We begin with an antibody Fv set against the FKBP-type PPIase domain of trigger factor from Chloroherpeton thalassium.

The target: TDIVIGDVQKLDADGTAIVGERQENQSFRLEYMKDDSPFFTALNGVNKGEERRVEVEVKEEDVPEENKKQTFLISVKEIKRMELP

The starting design: VH: QVQLQQSGPRLVRPSQTLSLTCAISGDFVNSYDISWSWIRQSPSRGLEWLGRTYFIGLWQNDYAVSVKSRITVNPDTSRNQFTLQLNSVTPEDTALYYCARRDFGDGAPVRGAFDYWGQGTLVTVSS VL: QSALTQPASVSGSPGQSITISCTGTSSNIGGYKSVNWYQQHPDKAPKVLLYEVSKRPSGVSSRFSGSKSGNTASLTISGLQAEDQADYHCSSRADGFSFVFGGGTKLTVL

Predicted starting complex, target first:
Amino acid sequence: TDIVIGDVQKLDADGTAIVGERQENQSFRLEYMKDDSPFFTALNGVNKGEERRVEVEVKEEDVPEENKKQTFLISVKEIKRMELP
Amino acid sequence: QVQLQQSGPRLVRPSQTLSLTCAISGDFVNSYDISWSWIRQSPSRGLEWLGRTYFIGLWQNDYAVSVKSRITVNPDTSRNQFTLQLNSVTPEDTALYYCARRDFGDGAPVRGAFDYWGQGTLVTVSS
Amino acid sequence: QSALTQPASVSGSPGQSITISCTGTSSNIGGYKSVNWYQQHPDKAPKVLLYEVSKRPSGVSSRFSGSKSGNTASLTISGLQAEDQADYHCSSRADGFSFVFGGGTKLTVL
């Protein structure tokens, strides 16, 4: 069971970091993610120091058109390999 | 089967912070296309949505205007739970508090409704 | 003061049909498909009865039906039964990334 610690930076349509749309040291506990999650797909098997782009489609009803597809850059800082429960 | 288990104190003094926890089983607090809400119920105002948290790459929060200045909803991925903090409470905050799940994904069996609710916590704000 | 207006109470006899209205605005019911109904028995959490105006979750009787016209949603319960005696709440997605509820309707089955 892996816990991925990384910084998440929202990108605009051109791949440029959007100022202020960043959350550092986010914890992604892979056992708590559904297999079809785009974050599980991107982070499963990742190594420390790697970066992954994740594109999501926000399916919420009232999301403005510019926010329906969002892209994030996850910069992996640490991977904790936990013993199986 | 999704279950939501609430915990927290039932008596809070005016001006203090109301804090409640909702533990999730059968689902994950950072599930894609799922949001997690706090809703309260009182005889005078009925059901009232207070706020939510959800994950779409960055954690997002939305809060009802009536409580926006006093409310925080936080996820806790390590414990698979989420919390309500409501500051500066008054007796008007006395209510039965529920946590609830909302699935807004394309294939959701009950799309857009609050499909699972916690057991409820009656919180009294009194001297 | 609830954002959505429901009658405070309604009554009917076993076997009858009744309709509960829920009126909002273009900023909620009129503008969103996420318009839902909940049934709540005493001392219980609300339970989804209808979602997206008229859709029934698995296990909900076809006696429950819903519709929407403009800013008003309606719940119709046909073939009233004693166990239908409960509170009924409507809700809607609303502008500002929020959710609103009606004040609730107490259904009495006589």
């Amino acid at each position: 069971t892996d816990i991925v610690i990384g910084d998440v930076q929202k990108l605009d349509a051109d791949g440029t970091a959007i100022v202020g749309e960043r959350q550092e040291n986010q914890s992604f506990r892979l056992e708590y993610m559904k297999d079809d999650s785009p974050f599980f797909t991107a982070l499963n098997g990742v190594n420390k120091g790697e970066e992954r782009r994740v594109e999501v489609e926000v399916k919420e009803e009232d999301v403005p058109e510019e926010n329906k597809k969002q892209t994030f850059l996850i910069s992996v800082k640490e991977i904790k390999r936990m013993e199986l429960p | 089967q999704v279950q939501l288990q609430q915990s927290g104190p039932r008596l809070v003094r005016p001006s203090q912070t109301l804090s409640l926890t909702c533990a999730i089983s059968g689902d994950f607090v950072n599930s894609y296309d799922i949001s997690w809400s706090w809703i309260r119920q009182s005889p005078s105002r009925g059901l009232e949505w207070l706020g939510r948290t959800y994950f779409i790459g960055l954690w997002q929060n939305d809060y009802a205007v009536s409580v926006k200045s006093r409310i925080t909803v936080n996820p806790d991925t390590s414990r698979n739970q989420f919390t309500l903090q409501l500051n500066s409470v008054t007796p008007e905050d006395t209510a039965l508090y529920y946590c609830a799940r909302r699935d807004f994904g394309d294939g959701a069996p009950v799309r857009g409704a609050f499909d699972y609710w916690g057991q409820g916590t009656l919180v009294t704000v009194s001297s | 003061q609830s954002a959505l207006t429901q009658p405070a109470s309604v009554s009917g006899s076993p076997g009858q049909s009744i309709t509960i209205s829920c009126t909002g605005t273009s900023s909620n019911i009129g503008g969103y498909k996420s318009v839902n109904w909940y049934q709540q028995h005493p001392d219980k959490a609300p339970k989804v009865l209808l979602y997206e105006v008229s859709k029934r979750p698995s296990g909900v009787s076809s006696r429950f039906s819903g519709s929407k016209s403009g800013n008003t949603a309606s719940l119709t319960i046909s073939g009233l039964q004693a166990e239908d005696q409960a509170d009924y709440h409507c809700s809607s997605r609303a502008d500002g990334f929020s959710f609103v509820f009606g004040g609730g309707t107490k259904l009495t089955v006589l």

Every structure and binding outcome here is a computational estimate, and none has been measured. Binder residues carry H: or L: for the heavy or light chain, and target residues have no prefix. Numbering is sequential along each chain.

The antibody spans two kinds of surface. In CDR-H2, H:F55 and H:L58 lie on a hydrophobic patch formed by V8, F28, F39 and F72. CDR-H3 and the light chain gather around a charged loop, K59 to D62, where arginines pair with the acidic residues.

## Step 1

We first try H:L58->S. The leucine rests against V8, E21, Q23 and F72.

The result is a large predicted loss, so the start remains our working design. The variant finds no reliable pose. Serine is probably too small and polar to cover V8 and F72.

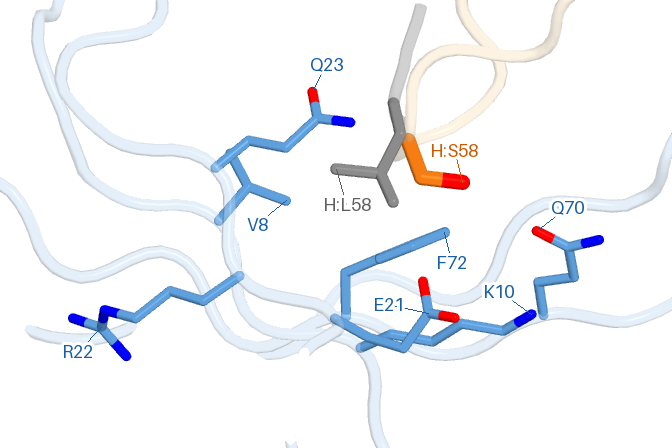
H:L58->S near V8, E21, Q23 and F72, with the old side chain gray, the new one orange and target residues blue. In every panel, a dashed line is a polar contact in that particular model; some don't hold up in repeat predictions, and the text doesn't count them.

## Step 2

Next comes H:Y32->E + H:F104->Y. The CDR-H1 tyrosine touches P38 and V56 and hydrogen-bonds to the E57 backbone, while the CDR-H3 phenylalanine lies along K59 and E60.

Predicted binding is essentially unchanged, and we adopt neither substitution. The glutamate forms a salt bridge with K59, and H:Y104 keeps the same partners. As the pose shifts, H:L58 takes over F28 and F39 from H:F55. The gains and losses may simply cancel.

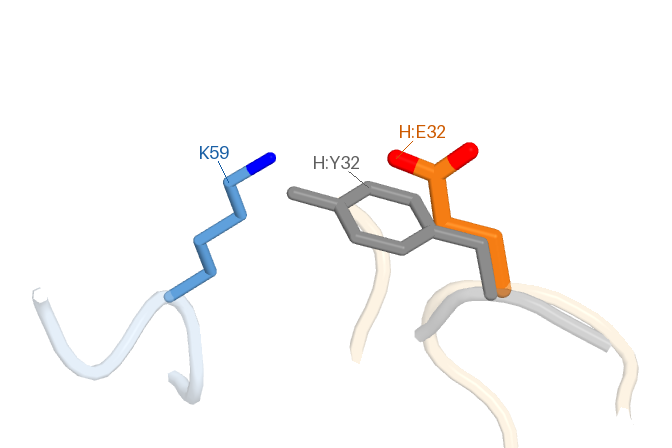
H:Y32->E beside K59, with the old binder laid onto the new pose.

## Step 3

Now consider L:R93->Y + L:F97->R, in CDR-L3. The arginine makes salt bridges with E60 and D62, and the phenylalanine leans on D62.

Predicted binding is improved, and both substitutions enter the working design. L:Y93 lies against E61 and D62 and hydrogen-bonds to the backbone of D62 and V63. L:R97 reaches P64 and pairs with E66. In the shifted pose, H:R52 trades its E60 salt bridge for the D62 backbone, and H:Y54 meets V63. Holding more of this loop, backbone included, plausibly helps, though we cannot divide the credit.

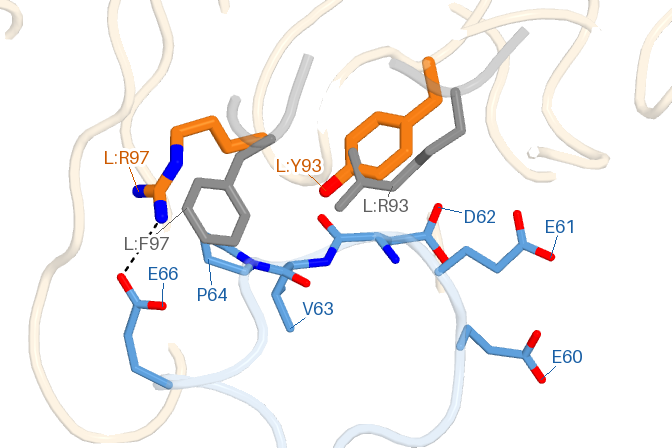
L:R93->Y + L:F97->R with E60 through P64, and E66.

## Step 4

In CDR-H2, we try H:F55->S + H:I56->H. The phenylalanine currently sits on Q26 and F28, and the isoleucine on N67.

The calculation disfavors this pair, and we leave it behind. The serine has no lasting contact, the histidine meets V58, and the pose moves, costing H:R52 and H:Y54 their hold on D62, V63 and N67. Taking an aromatic ring off F28 may contribute.

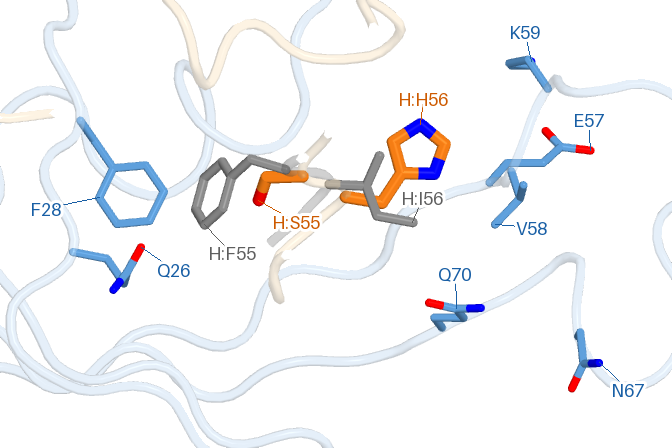
H:F55->S + H:I56->H near Q26, F28, V58 and N67.

## Step 5

Here we make H:F55->Y + L:R97->F. This adds a hydroxyl to the ring on Q26 and F28, and replaces the arginine on P64 and E66 with the starting residue.

Predicted binding is sharply reduced, so the working design stands. The pose shifts, placing H:Y55 on F28 and F39 and L:F97 back on D62. Either the missing E66 salt bridge or a hydroxyl in hydrophobic surroundings could be responsible.

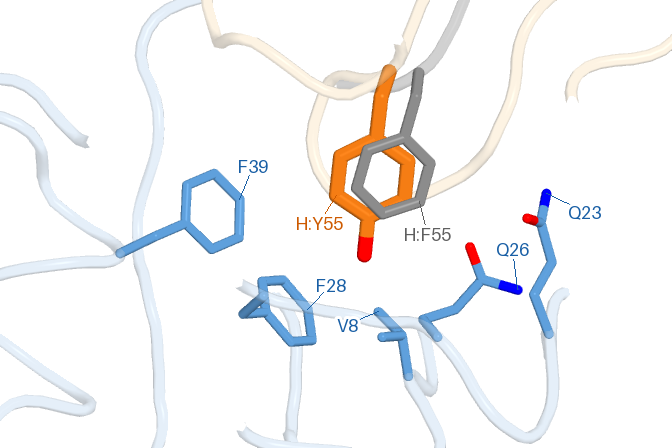
H:F55->Y among V8, Q23, Q26, F28 and F39.

## Step 6

What about L:Y32->W? This CDR-L1 tyrosine rests on E61.

The variant is less likely to bind, by the model, and we keep the tyrosine. Tryptophan finds no consistent partner, and as the antibody shifts, H:R52 returns to E60 and H:Y54 leaves V63 and N67. The larger ring may fit poorly beside the loop.

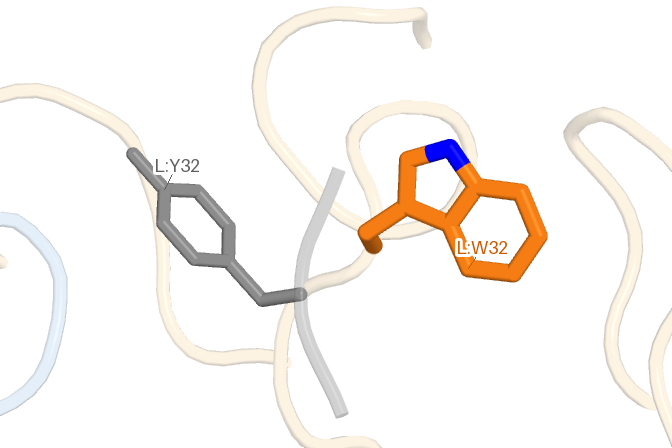
L:Y32->W, with the old binder laid onto the new pose and no target residue close enough to draw.

## Step 7

We turn to H:G57->V + H:R111->Q. The glycine just grazes V8, F39 and F72, and the arginine forms salt bridges with E60 and D62.

This is computed to be strongly unfavorable, and we discard it. Without a dependable pose, we have no new contacts to read. Valine might crowd the patch, while neutral glutamine cannot replace the arginine's charge.

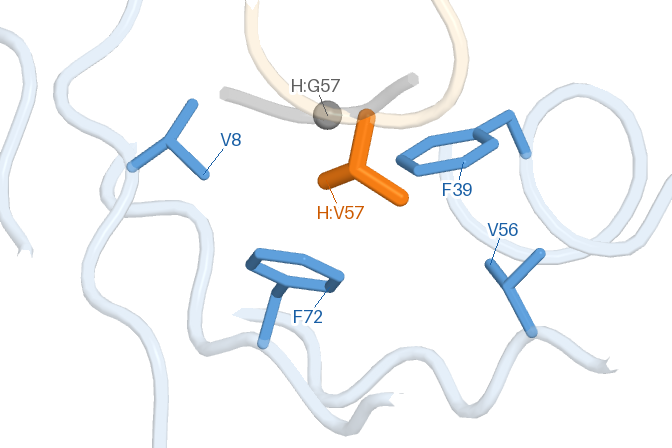
H:G57->V facing V8, F39, V56 and F72.

## Step 8

Take H:F104->Y + L:R97->K. The phenylalanine now contacts V58, D62 and V63, while the arginine touches P64 and pairs with E66.

We get a large predicted loss and keep neither. Tyrosine retains the same neighbors and lysine still touches P64, as H:D62 now does, but the E66 salt bridge is gone. Lysine's shorter reach may matter despite its matching charge, although burying the new hydroxyl could also be costly.

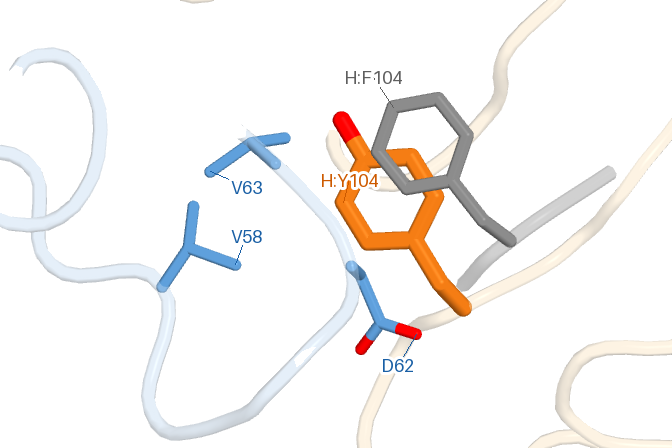
H:F104->Y against V58, D62 and V63.

## Step 9

Two glycines change in H:G57->P + H:G112->H. The first skims V8, F39 and F72, and the second has no regular target contact.

Predicted binding is reduced, so both glycines stay. Proline does settle on V8, F28, F39 and F72, and histidine on E60 and D62. However, H:Y54 and L:Y93 lose their contacts with V63. Added bulk seems to disturb interactions worth more than those it creates.

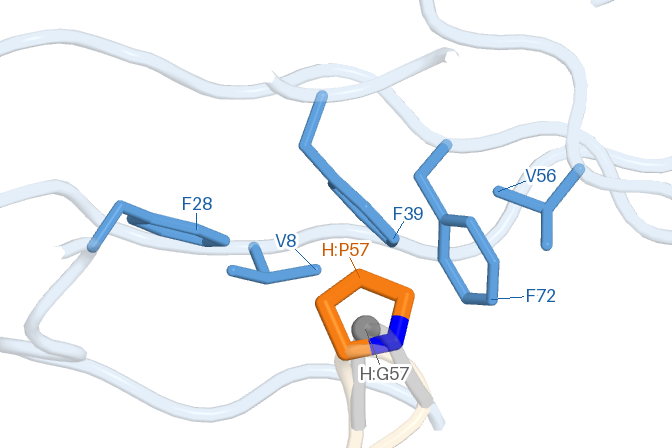
H:G57->P with V8, F28, F39, V56 and F72.

## Step 10

Now we try H:F55->Y + H:R102->H. The ring lies on Q26 and F28, and the CDR-H3 arginine sits against D62 in a salt bridge.

The pair is heavily disfavored by the calculation and is dropped. No trustworthy pose emerges. Histidine, shorter and mostly neutral, is probably a poor partner for D62, but H:Y55 also featured in step 5 and could share the blame.

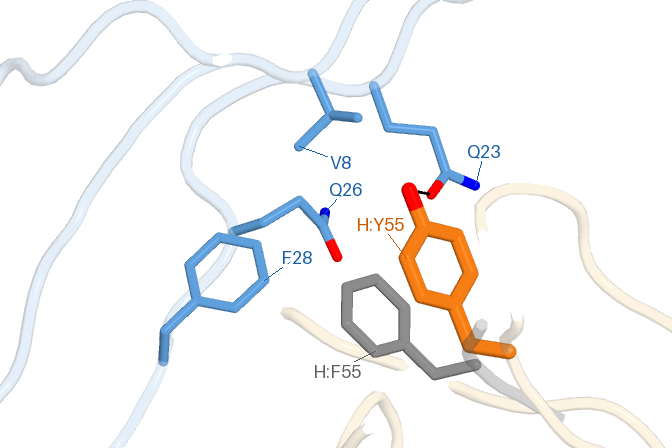
H:F55->Y near V8, Q23, Q26 and F28.

## Step 11

Consider H:D33->Q, in CDR-H1. The aspartate makes no sustained contact with the target.

This brings a predicted gain, and the glutamine joins the working design. It only brushes V58. Elsewhere, H:Y32 picks up P38 and H:R111 loses its salt bridge with E60. These contacts do not explain the gain well. One possibility is that removing a negative charge eases repulsion from this acidic target.

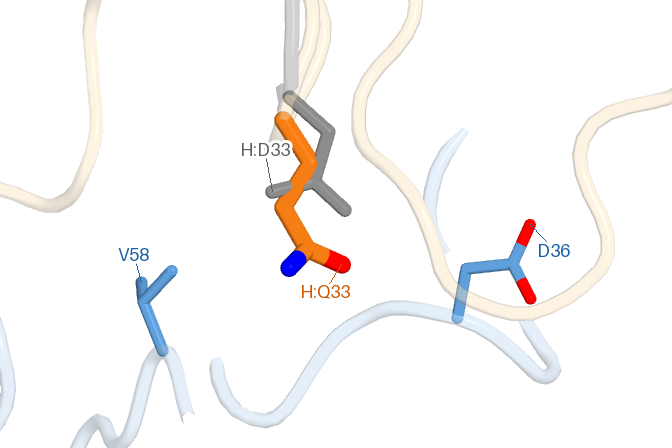
H:D33->Q with D36 and V58.

## Step 12

Next is H:I56->V + L:Y93->R. The isoleucine touches N67, and the tyrosine lies on E61 and D62, hydrogen-bonding to the D62 and V63 backbone.

By the model, this variant is far less likely to bind, and we set it aside. Valine makes only glancing contacts, including F39 and F72. Arginine recovers its salt bridges with E60 and D62, but the pose shifts and the tyrosine's backbone bonds disappear. Those bonds may matter more than charge pairing here, though the valine prevents a clean comparison.

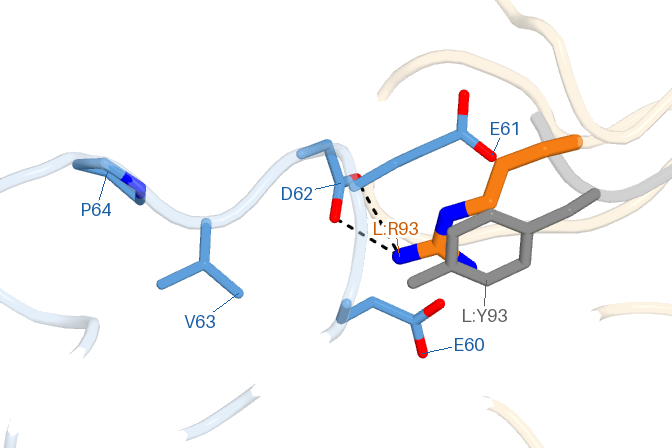
L:Y93->R along the loop from E60 to P64.

## Step 13

We revisit H:F104->Y + L:R97->K, now with H:Q33 present. As before, the phenylalanine touches V58, D62 and V63, and the arginine P64 and E66.

Predicted binding is again greatly reduced, leaving the working design as it is. The packing partners survive and the E66 salt bridge does not. Whatever H:Q33 contributes, it apparently cannot offset this pair.

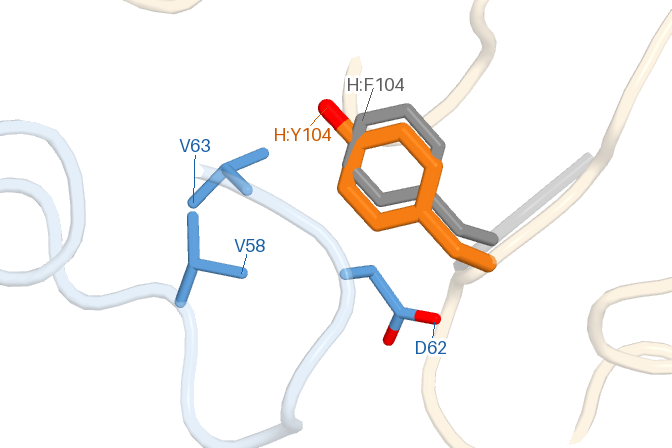
H:F104->Y beside V58, D62 and V63.

## Step 14

Here is H:Q60->R + H:D106->E. The CDR-H2 glutamine touches and hydrogen-bonds to N67, while the CDR-H3 aspartate currently has no stable partner.

The change is computed to be favorable, and we carry both substitutions forward. Arginine keeps N67, adds a hydrogen bond to Q70 and forms a salt bridge with E21. Glutamate lightly touches K34 and K59. The arginine's new bonds may outweigh its closeness to positively charged K10 and some lost packing by H:L58 and H:W59, but neither substitution is tested alone.

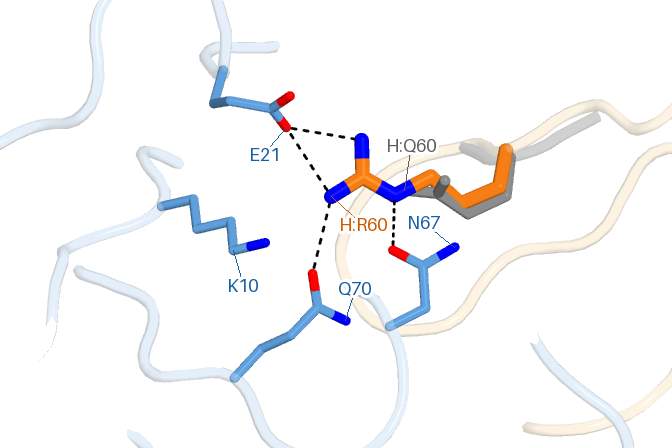
H:Q60->R among K10, E21, N67 and Q70.

## Step 15

Now take H:Y54->N + H:I56->Y. The tyrosine rests on V63 and hydrogen-bonds to N67, which the isoleucine also touches.

A large predicted loss follows, and we retain neither. H:N54 has no persistent contact, H:Y56 meets V58, and H:R52 loses its bond to the D62 backbone. A tyrosine two positions along apparently cannot replace the hold on V63 and N67.

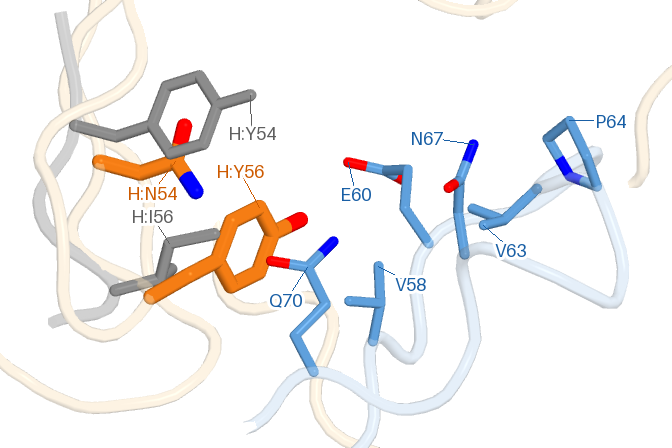
H:Y54->N + H:I56->Y near V58, V63, P64 and N67.

## Step 16

We try H:G57->W + L:G96->I. The heavy-chain glycine sits just within reach of Q26 and the hydrophobic patch, and the light-chain glycine grazes V63 and P64.

The calculation strongly disfavors the pair, so we keep the glycines. The complex cannot be placed with confidence. Bulky side chains may lack room here, or these loops may need glycine's backbone freedom.

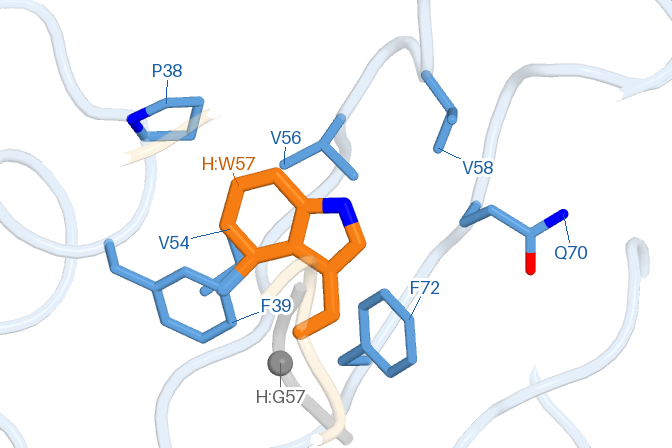
H:G57->W near P38, F39, V56, V58 and F72.

## What the predictions favor

The best design is the one from step 14, carrying H:D33->Q + H:Q60->R + H:D106->E + L:R93->Y + L:F97->R. Its predicted binding is greatly improved over the start, and its interface is modelled with confidence.

The final design: VH: QVQLQQSGPRLVRPSQTLSLTCAISGDFVNSYQISWSWIRQSPSRGLEWLGRTYFIGLWRNDYAVSVKSRITVNPDTSRNQFTLQLNSVTPEDTALYYCARRDFGEGAPVRGAFDYWGQGTLVTVSS VL: QSALTQPASVSGSPGQSITISCTGTSSNIGGYKSVNWYQQHPDKAPKVLLYEVSKRPSGVSSRFSGSKSGNTASLTISGLQAEDQADYHCSSYADGRSFVFGGGTKLTVL

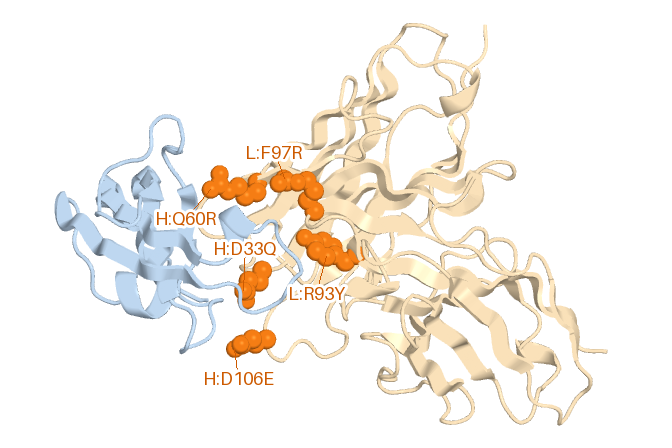
The final complex, with the target pale blue, the binder pale orange and side chains that differ from the start as orange spheres.

So what does this target want? On the hydrophobic patch, the predictions favor nonpolar side chains: H:F55 on F28, H:L58 on V8 and F72, and the ring of H:Y32 on P38, F39 and V56. Beside them, glycine at H:57 fares better than any replacement tried, though each comes with a second substitution.

Along the acidic loop, they favor positive charge, with H:R102, H:R111 and L:K33 pairing with E60 or D62. They also favor rings, with L:Y32 on E61 and H:Y54 and H:F104 on V63, and hydrogen bonds to the loop's backbone from L:Y93 and H:R52. Farther out, long arginines at L:97 and H:60 reach E66 and E21, while H:33 does better as neutral glutamine than as aspartate.

The clearest things to avoid, from single substitutions, are serine at H:58 and tryptophan at L:32. The paired substitutions also caution against adding bulk at interface glycines, giving up the E66 salt bridge, and assuming that a conservative swap is harmless. Above all, the predictions favor keeping the hold on D62, V63 and N67 while the hydrophobic patch stays covered.